# Side-chain changes in a minibinder against RimM

The target, ribosome maturation factor RimM from Myxococcota, presents a site where leucines and aromatic side chains lie among acidic residues. A binder has to cover the nonpolar patches while leaving the neighbouring carboxylates either solvated or paired with polar partners.

Target sequence: MSGENETQLVELGAITRPQGIRGEMRLHAFNPESDLLPTLKTAFLVDPDREGEPVEIAIRSIRRAPKTFIVAIEGVNNRDEAEQYRGKLLAVPRKALPPPGEDELYLFDLEGLRVVQGDRQIGIVERVLEYPSIECLEVELERGIVEIPLLEPWVLSIDLEAEVVLVGDLDDLPVRS

Starting binder: RARLLYADPSGRIEIEFEYQGRRYIAELDVRRTDFGLLVRVRTVNGEKPSQLDMVIAALHAERLLER

Computed backbone of the complex, before any changes:
Amino acid sequence: MSGENETQLVELGAITRPQGIRGEMRLHAFNPESDLLPTLKTAFLVDPDREGEPVEIAIRSIRRAPKTFIVAIEGVNNRDEAEQYRGKLLAVPRKALPPPGEDELYLFDLEGLRVVQGDRQIGIVERVLEYPSIECLEVELERGIVEIPLLEPWVLSIDLEAEVVLVGDLDDLPVRS
Amino acid sequence: RARLLYADPSGRIEIEFEYQGRRYIAELDVRRTDFGLLVRVRTVNGEKPSQLDMVIAALHAERLLER
Repeated sequence: MSGENETQLVELGAITRPQGIRGEMRLHAFNPESDLLPTLKTAFLVDPDREGEPVEIAIRSIRRAPKTFIVAIEGVNNRDEAEQYRGKLLAVPRKALPPPGEDELYLFDLEGLRVVQGDRQIGIVERVLEYPSIECLEVELERGIVEIPLLEPWVLSIDLEAEVVLVGDLDDLPVRS
Repeated sequence: RARLLYADPSGRIEIEFEYQGRRYIAELDVRRTDFGLLVRVRTVNGEKPSQLDMVIAALHAERLLER
């Protein structure tokens, strides 16, 4: 099993430009009506290409403004410093959101489900693929990337609370690339 | 492809879709959050769904409501 990170980050917005001369920045929130953003005390900055390690930062303040939010980061005290953050994504750990109820789900939680065959974890759901007549789970197995139809007999059950997709025999599925 | 049968401002929707040759009608509540779409699947074909059917219905609803 490769690539699983215990800290899953969810991106909440993008820093667009400095605001003023004292180090504040404009934040384009992906949810403009966010009640979460003004409450944050810490967060992570993620590069837009997502290749670097996320950087944890302390938030001095986030306040709502017309059509945007204004964020102040500890240690960022002037416009030149603020400019270095243009384009950064602001993210929080998945655990910062309350778990969904029993009959609720966030669709992004389908990515990262553990794929279990019998009693062995054989992969992780990388993403969900839409085709005209079927949905598939893209999973990297030992033998390569496989697309698992969301249908018996390939998927036997899903347990969102345990974060498991139980699969059956996958030998009839082709390996992609 | 899902088709919207009913929707109201509270986020309650009813959708119809075909999946692997079978017709489905699902009743859902959807709400946009900071973390994306939160979906509650109340029924599929009039019954409480399995989690597999719940996921299938939620995916169809999300694609119908594509932002």

All structures and binding outcomes here are computed, and none was measured. Each round mutates the running best, initially the starting binder, and is compared with it. The binder has 67 residues, so higher numbers belong to the target; lower numbers are the binder's unless marked otherwise.

At the start, a binder loop carrying D34 and F35 meets target N31, S34 and a nonpolar pocket. The binder's fourth strand pairs with the backbone of D103 and L105, its helix covers L107, L110 and I158, and Y19 and Q20 lie against I134.

## Round 1: T43→P, H60→Q, E62→D

The modelled interaction gets much weaker. On the helix, Q60 gains a hydrogen bond to E135, while D62 keeps touching L107 but puts its negative charge near E130. Position 43 has no steady target contact before or after. Charge repulsion and a proline-disturbed fourth strand are both plausible causes.

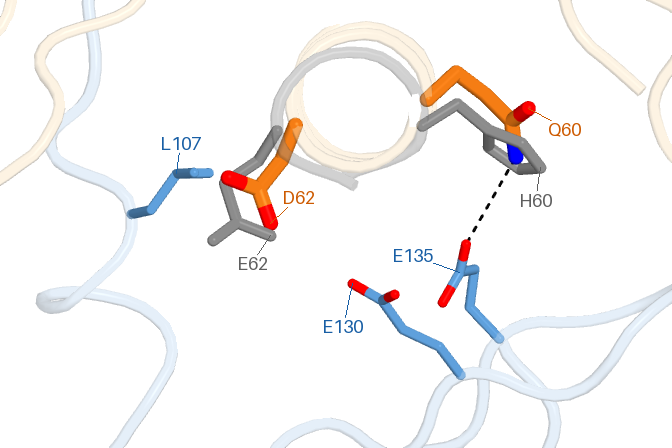
E62→D and H60→Q near target L107, E130 and E135, with old side chains gray, new ones orange and target residues blue. Each close-up shows one of several predicted models, with close polar atoms joined by dashes; some don't hold up in repeat predictions, and the text doesn't count them.

## Round 2: R40→Q, E62→L

This pair ranks lower. Q40 still lies against D103 and E104 but, being neutral, gives up the salt bridge to D103. L62 touches L107 as the glutamate did, so its extra nonpolar surface finds no new partner.

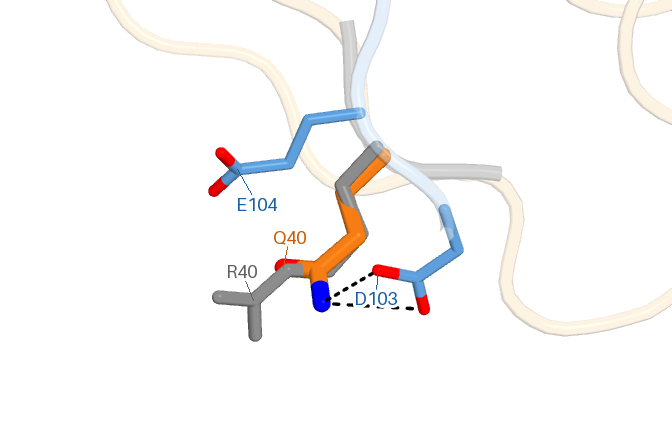
R40→Q beside target D103 and E104.

## Round 3: F35→Y, L38→F, A58→F

The predicted loss is large, and the variant cannot be placed reliably on the target. Previously, F35 met target V10, L97, Y106 and F108, L38 lay along E104 to Y106, and A58 touched L105. Every replacement is larger, so crowding is a possible explanation.

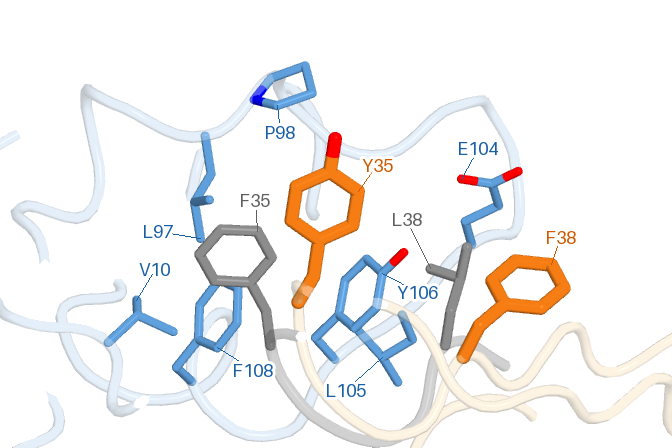
F35→Y and L38→F with target V10, L97, Y106 and F108.

## Round 4: F35→L, M54→K

These mutations come out ahead in the prediction and become the running best. L35 keeps the phenylalanine's pocket partners and adds R94, suggesting that a branched aliphatic chain fits well here. On the helix, M54 rested against D103, whereas K54 only grazes D103 and L105. The gain comes despite V41 losing its backbone hydrogen bond to D103, and cannot be assigned to either mutation alone.

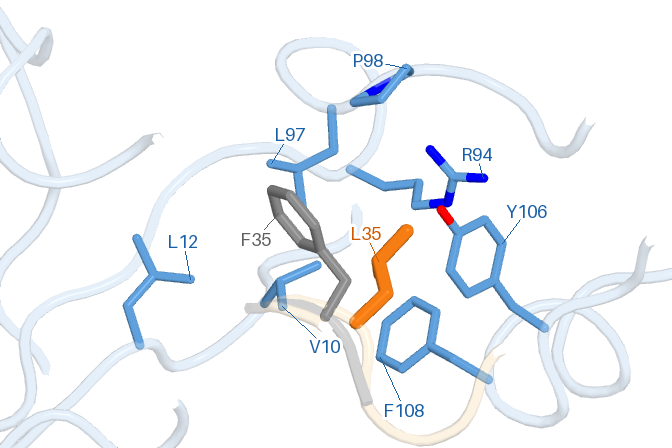
F35→L among target V10, R94, L97, Y106 and F108.

## Round 5: R32→Q, L35→F, R63→E

The modelled interaction weakens. R63, on the helix, formed salt bridges with E130 and E135; E63 instead faces both with a like charge, a likely penalty. The restored F35 trades R94 and Y106 for target L12, L36 and V92. Q32, on the third strand, loses a marginal contact with target N31.

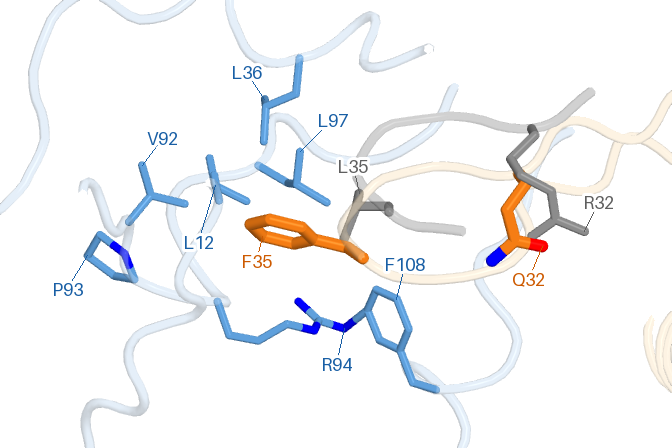
L35→F and R32→Q, with target L12, L36, V92, L97 and F108.

## Round 6: T33→D, I56→A, E62→R

The variant falls behind in the prediction. Loop residue D33 adds a hydrogen bond to Y106, and R62 turns a like-charge approach to E130 into a salt bridge. However, A56 no longer reaches L150, and Y19 and Q20 lose hydrogen bonds to the target backbone. These losses may outweigh the new polar contacts.

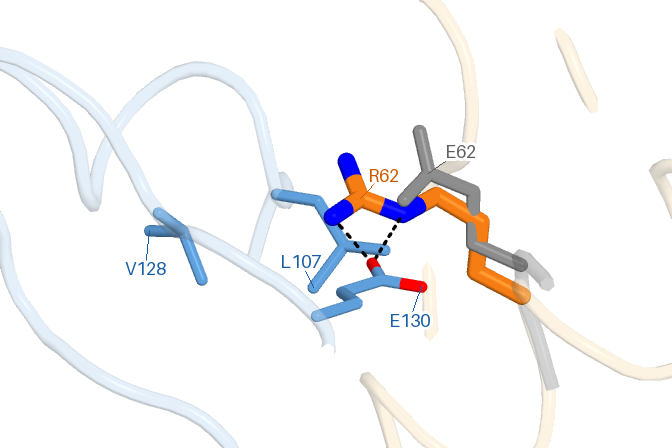
E62→R near target L107, V128 and E130.

## Round 7: R32→Q, L35→Y, A58→M

This combination ranks far lower. Y35 shifts from target V10 and R94 toward target L36 and P98, bringing a hydroxyl into largely nonpolar surroundings. M58 extends beyond L105 to L107 and L110, but L59 loses L107, as though the larger neighbour displaces it. Q32 again has no steady partner.

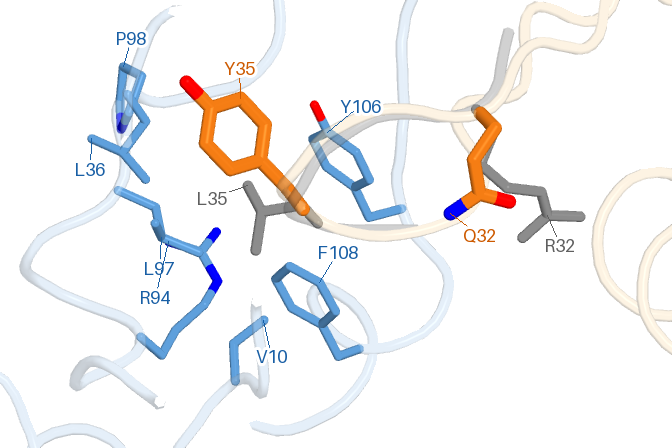
L35→Y and R32→Q, with target L36, L97, P98, Y106 and F108.

## Round 8: L35→I, K54→A, L59→R

The modelled interaction gets stronger, and all three mutations enter the running best. I35 retains R94, L97, Y106 and F108 while releasing target V10. R59 gives up L110, keeps L107 and V128, and forms a salt bridge with E135. Arginine plausibly suits this boundary because its hydrocarbon stem covers nonpolar surface while its tip reaches an acid. A54, like the lysine, makes little contact, and Q20 gains hydrogen bonds to S133. The individual contributions are unresolved.

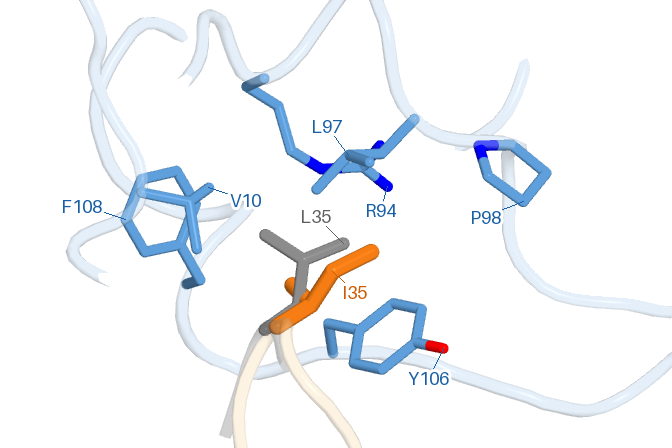
L35→I among target R94, L97, Y106 and F108.

## Round 9: V39→I, A58→F, H60→Y

A large predicted loss follows, with no dependable bound arrangement. In the running best, V39 hydrogen-bonds to the L105 backbone, A58 touches L107, and H60 grazes E135. All three grow, and this further setback with a bulky residue 58 suggests limited room beneath the helix.

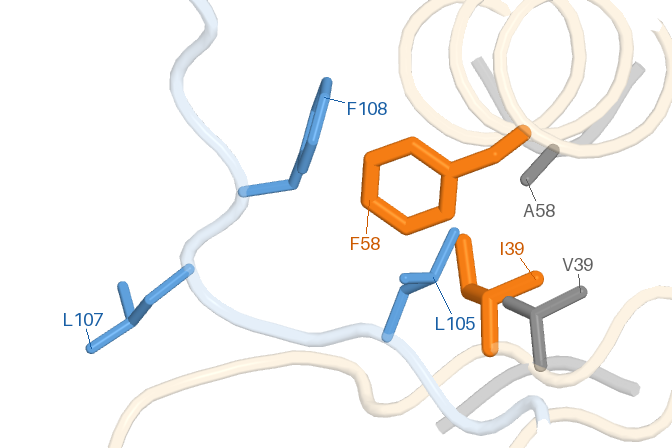
V39→I and A58→F beside target L105, L107 and F108.

## Round 10: R40→F, L52→I

The ranking is essentially unchanged, and the running best stays. F40 touches D103 but loses the arginine's salt bridge, which in the running best goes to E104; the K48 bridge to D103 also disappears. On the helix, I52 retains L150, V155 and I158 and adds S157. Either the bridges are dispensable here or other changes offset their loss.

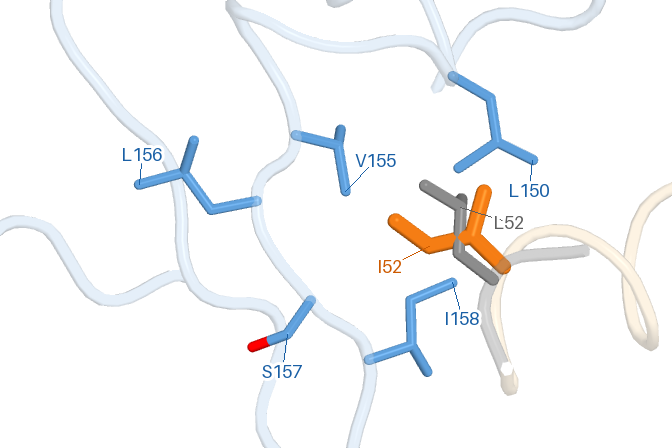
L52→I against target L150, V155, S157 and I158.

## Round 11: Y19→S, R59→Q

The prediction comes out about level, and neither mutation is kept. On the second strand, S19 only brushes L151, abandoning the tyrosine's contact with I134 and its hydrogen bonds to the E135 and L150 backbone. Q59 touches L107 and E135 without a salt bridge. New hydrogen bonds from Q20, T33 and R63 may compensate, but the contacts do not fully explain the tolerance.

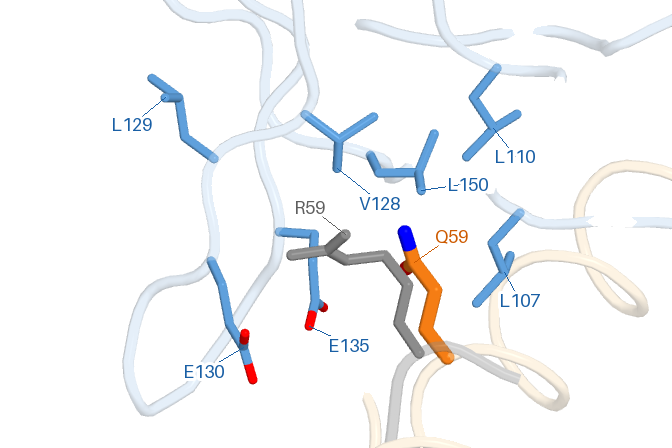
R59→Q near target L107, V128 and E135.

## Round 12: Y19→R, I35→V, E62→R

The modelled interaction becomes far weaker. R19 bridges to E135 and R62 to D109, yet the shorter V35 loses R94 and F108, and Q20 loses hydrogen bonds to S133. One reading is that added charge pairs cannot make up for an underfilled pocket.

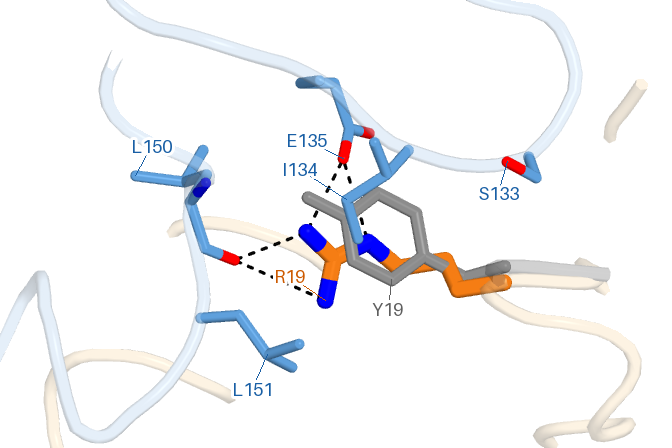
Y19→R beside target I134, E135 and L150.

## Round 13: V39→I, L52→I, R59→K

These conservative substitutions rank lower. I39 preserves the backbone hydrogen bond to L105 but loses the side-chain fit against it. K59 releases V128 and moves its salt bridge from E135 to E130, while I52 adds L156 and S157. Because I52 also appears in a level result, positions 39 and 59 are the likelier causes.

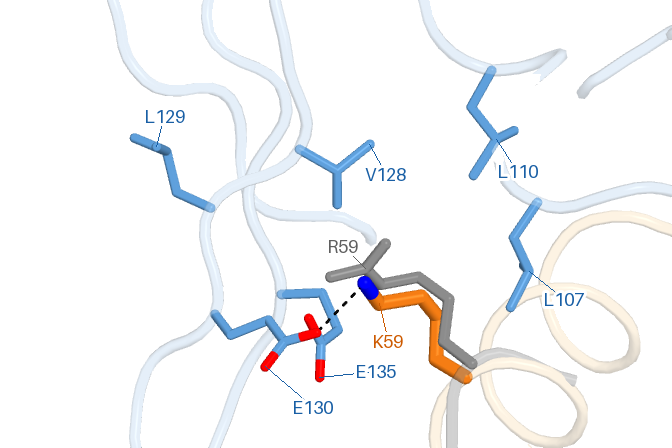
R59→K near target L107, V128, E130 and E135.

## Round 14: R40→H, A54→S

This pair finishes well behind in the prediction. H40 retains D103 but loses E104 and its salt bridge, and S54 skims L105 as alanine did. F40 loses the same bridge in a level result, so that alone is an inadequate explanation. Serine's lower helix propensity may contribute, as may Q20's lost hydrogen bonds to S133.

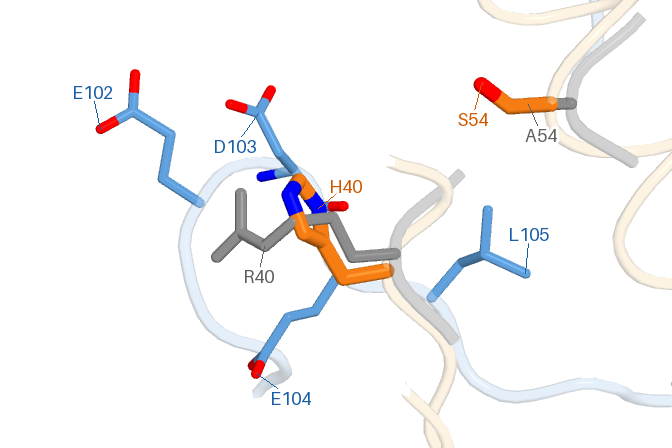
R40→H and A54→S near target D103, E104 and L105.

## Round 15: I35→M, R40→N, H60→Y

The result is a steep predicted loss. The flexible M35 keeps the isoleucine's partners and adds target V10, while the short N40 touches D103 without reaching E104. Y60 exchanges a faint contact with E135 for faint ones with P132 to I134, and Y19 loses its fit against E135. These modest changes do not account for the size of the drop.

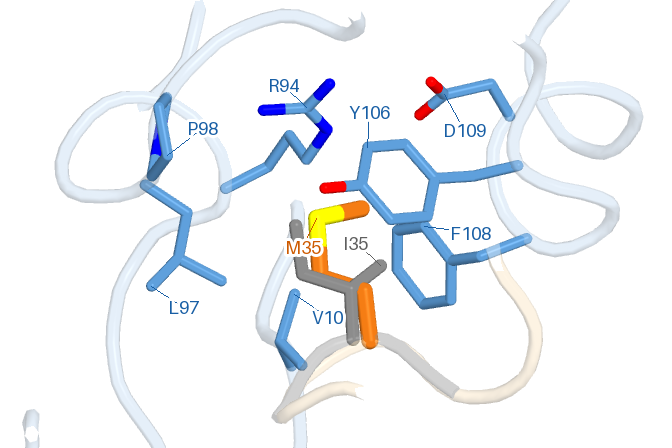
I35→M among target V10, R94, L97, Y106 and F108.

## Round 16: D34→R, E62→I

The variant ranks much lower. D34 hydrogen-bonded to target N31 and S34 and nestled against target L12 and L36. R34 makes only glancing contacts there, including one with target D35, while I62 keeps L107. Replacing a short hydrogen-bond acceptor with a long donor probably disrupts this polar anchor.

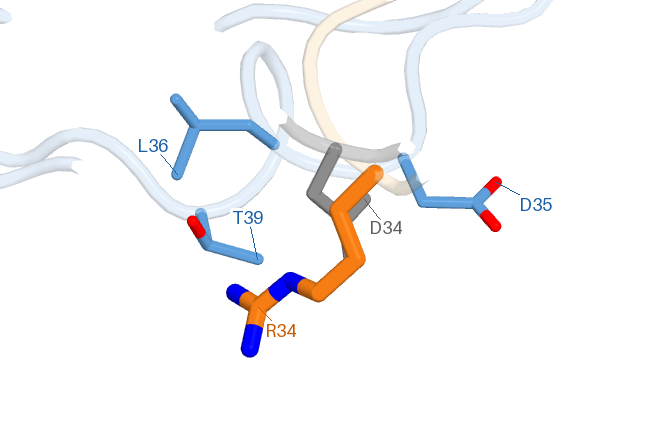
D34→R near target D35, L36 and T39, with the old binder laid onto the new pose.

## Round 17: Y19→H, I35→F

These mutations fall far behind in the prediction, which yields no reliable complex. H19 lacks the hydroxyl and reach of the tyrosine that bonded to the E135 and L150 backbone, and F35 returns a ring to the pocket. The starting binder accommodates F35 and round 11 tolerates losing Y19, so the cause is uncertain.

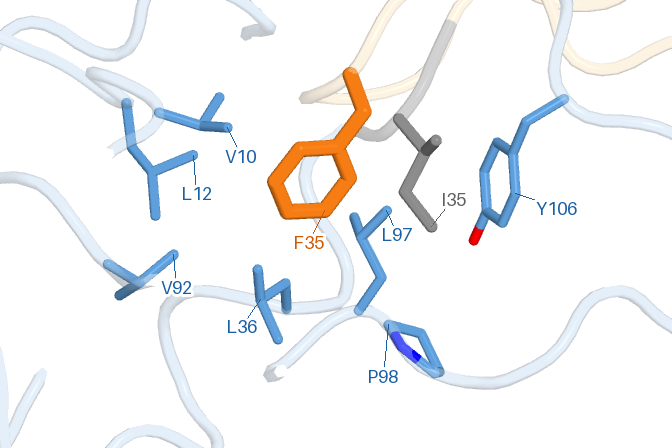
I35→F with target V10, L12, L36, V92, L97 and Y106.

## Round 18: G36→W, L38→I, E62→A

The predicted loss is severe, and the binder's position is again unresolved. Loop residue G36 lay lightly against Y106, L38 met E104 and Y106, and E62 touched L107. Tryptophan may crowd the loop or restrict a backbone shape that glycine allows, although the other mutations could contribute.

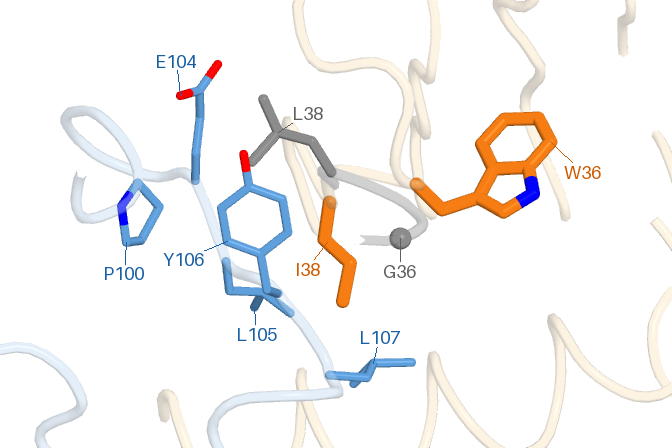
L38→I and G36→W near target E104, L105 and Y106, with the variant laid onto the earlier design's pose.

## The resulting design

The best design overall comes from round 8. It differs from the start by F35→I, M54→A and L59→R, ranks higher, and has a confidently predicted interface.

Final binder: RARLLYADPSGRIEIEFEYQGRRYIAELDVRRTDIGLLVRVRTVNGEKPSQLDAVIAARHAERLLER

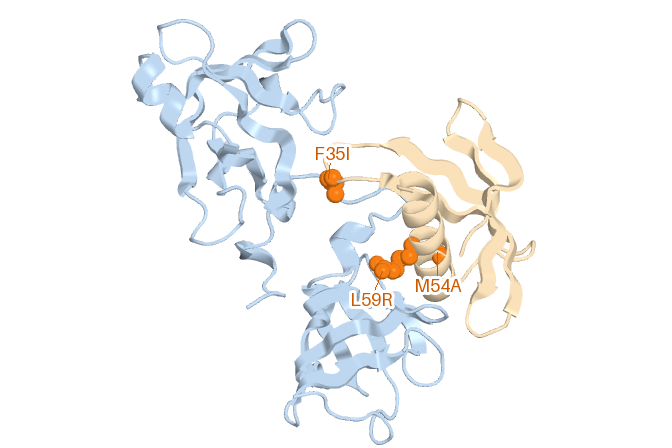
The final complex, with the target pale blue, the binder pale orange and side chains that differ from the start as orange spheres.

## What the target wants from a binder

Every round combines mutations, so the preferences at single positions are inferences. The predictions favor leucine or isoleucine at 35, in the pocket lined by L97, Y106 and F108, next to an aspartate at 34 that bonds to target N31 and S34. They favor V39 paired with the L105 backbone, and nonpolar residues at 52, 55 and 56 covering L110, L150 and I158. Alanine appears to suit 58, and arginines at 59 and 63 complement E130 and E135, although glutamine at 59 is tolerated in one combination. Y19, Q20 and R40 supply further polar contacts, with some latitude at 19 and 40.

The predictions disfavor designs with bulky residues at 36 or 58, tyrosine or valine at 35, or reversed charge at 34 or 63. No variant replacing E62 comes out ahead, and extra salt bridges alone do not ensure a predicted gain.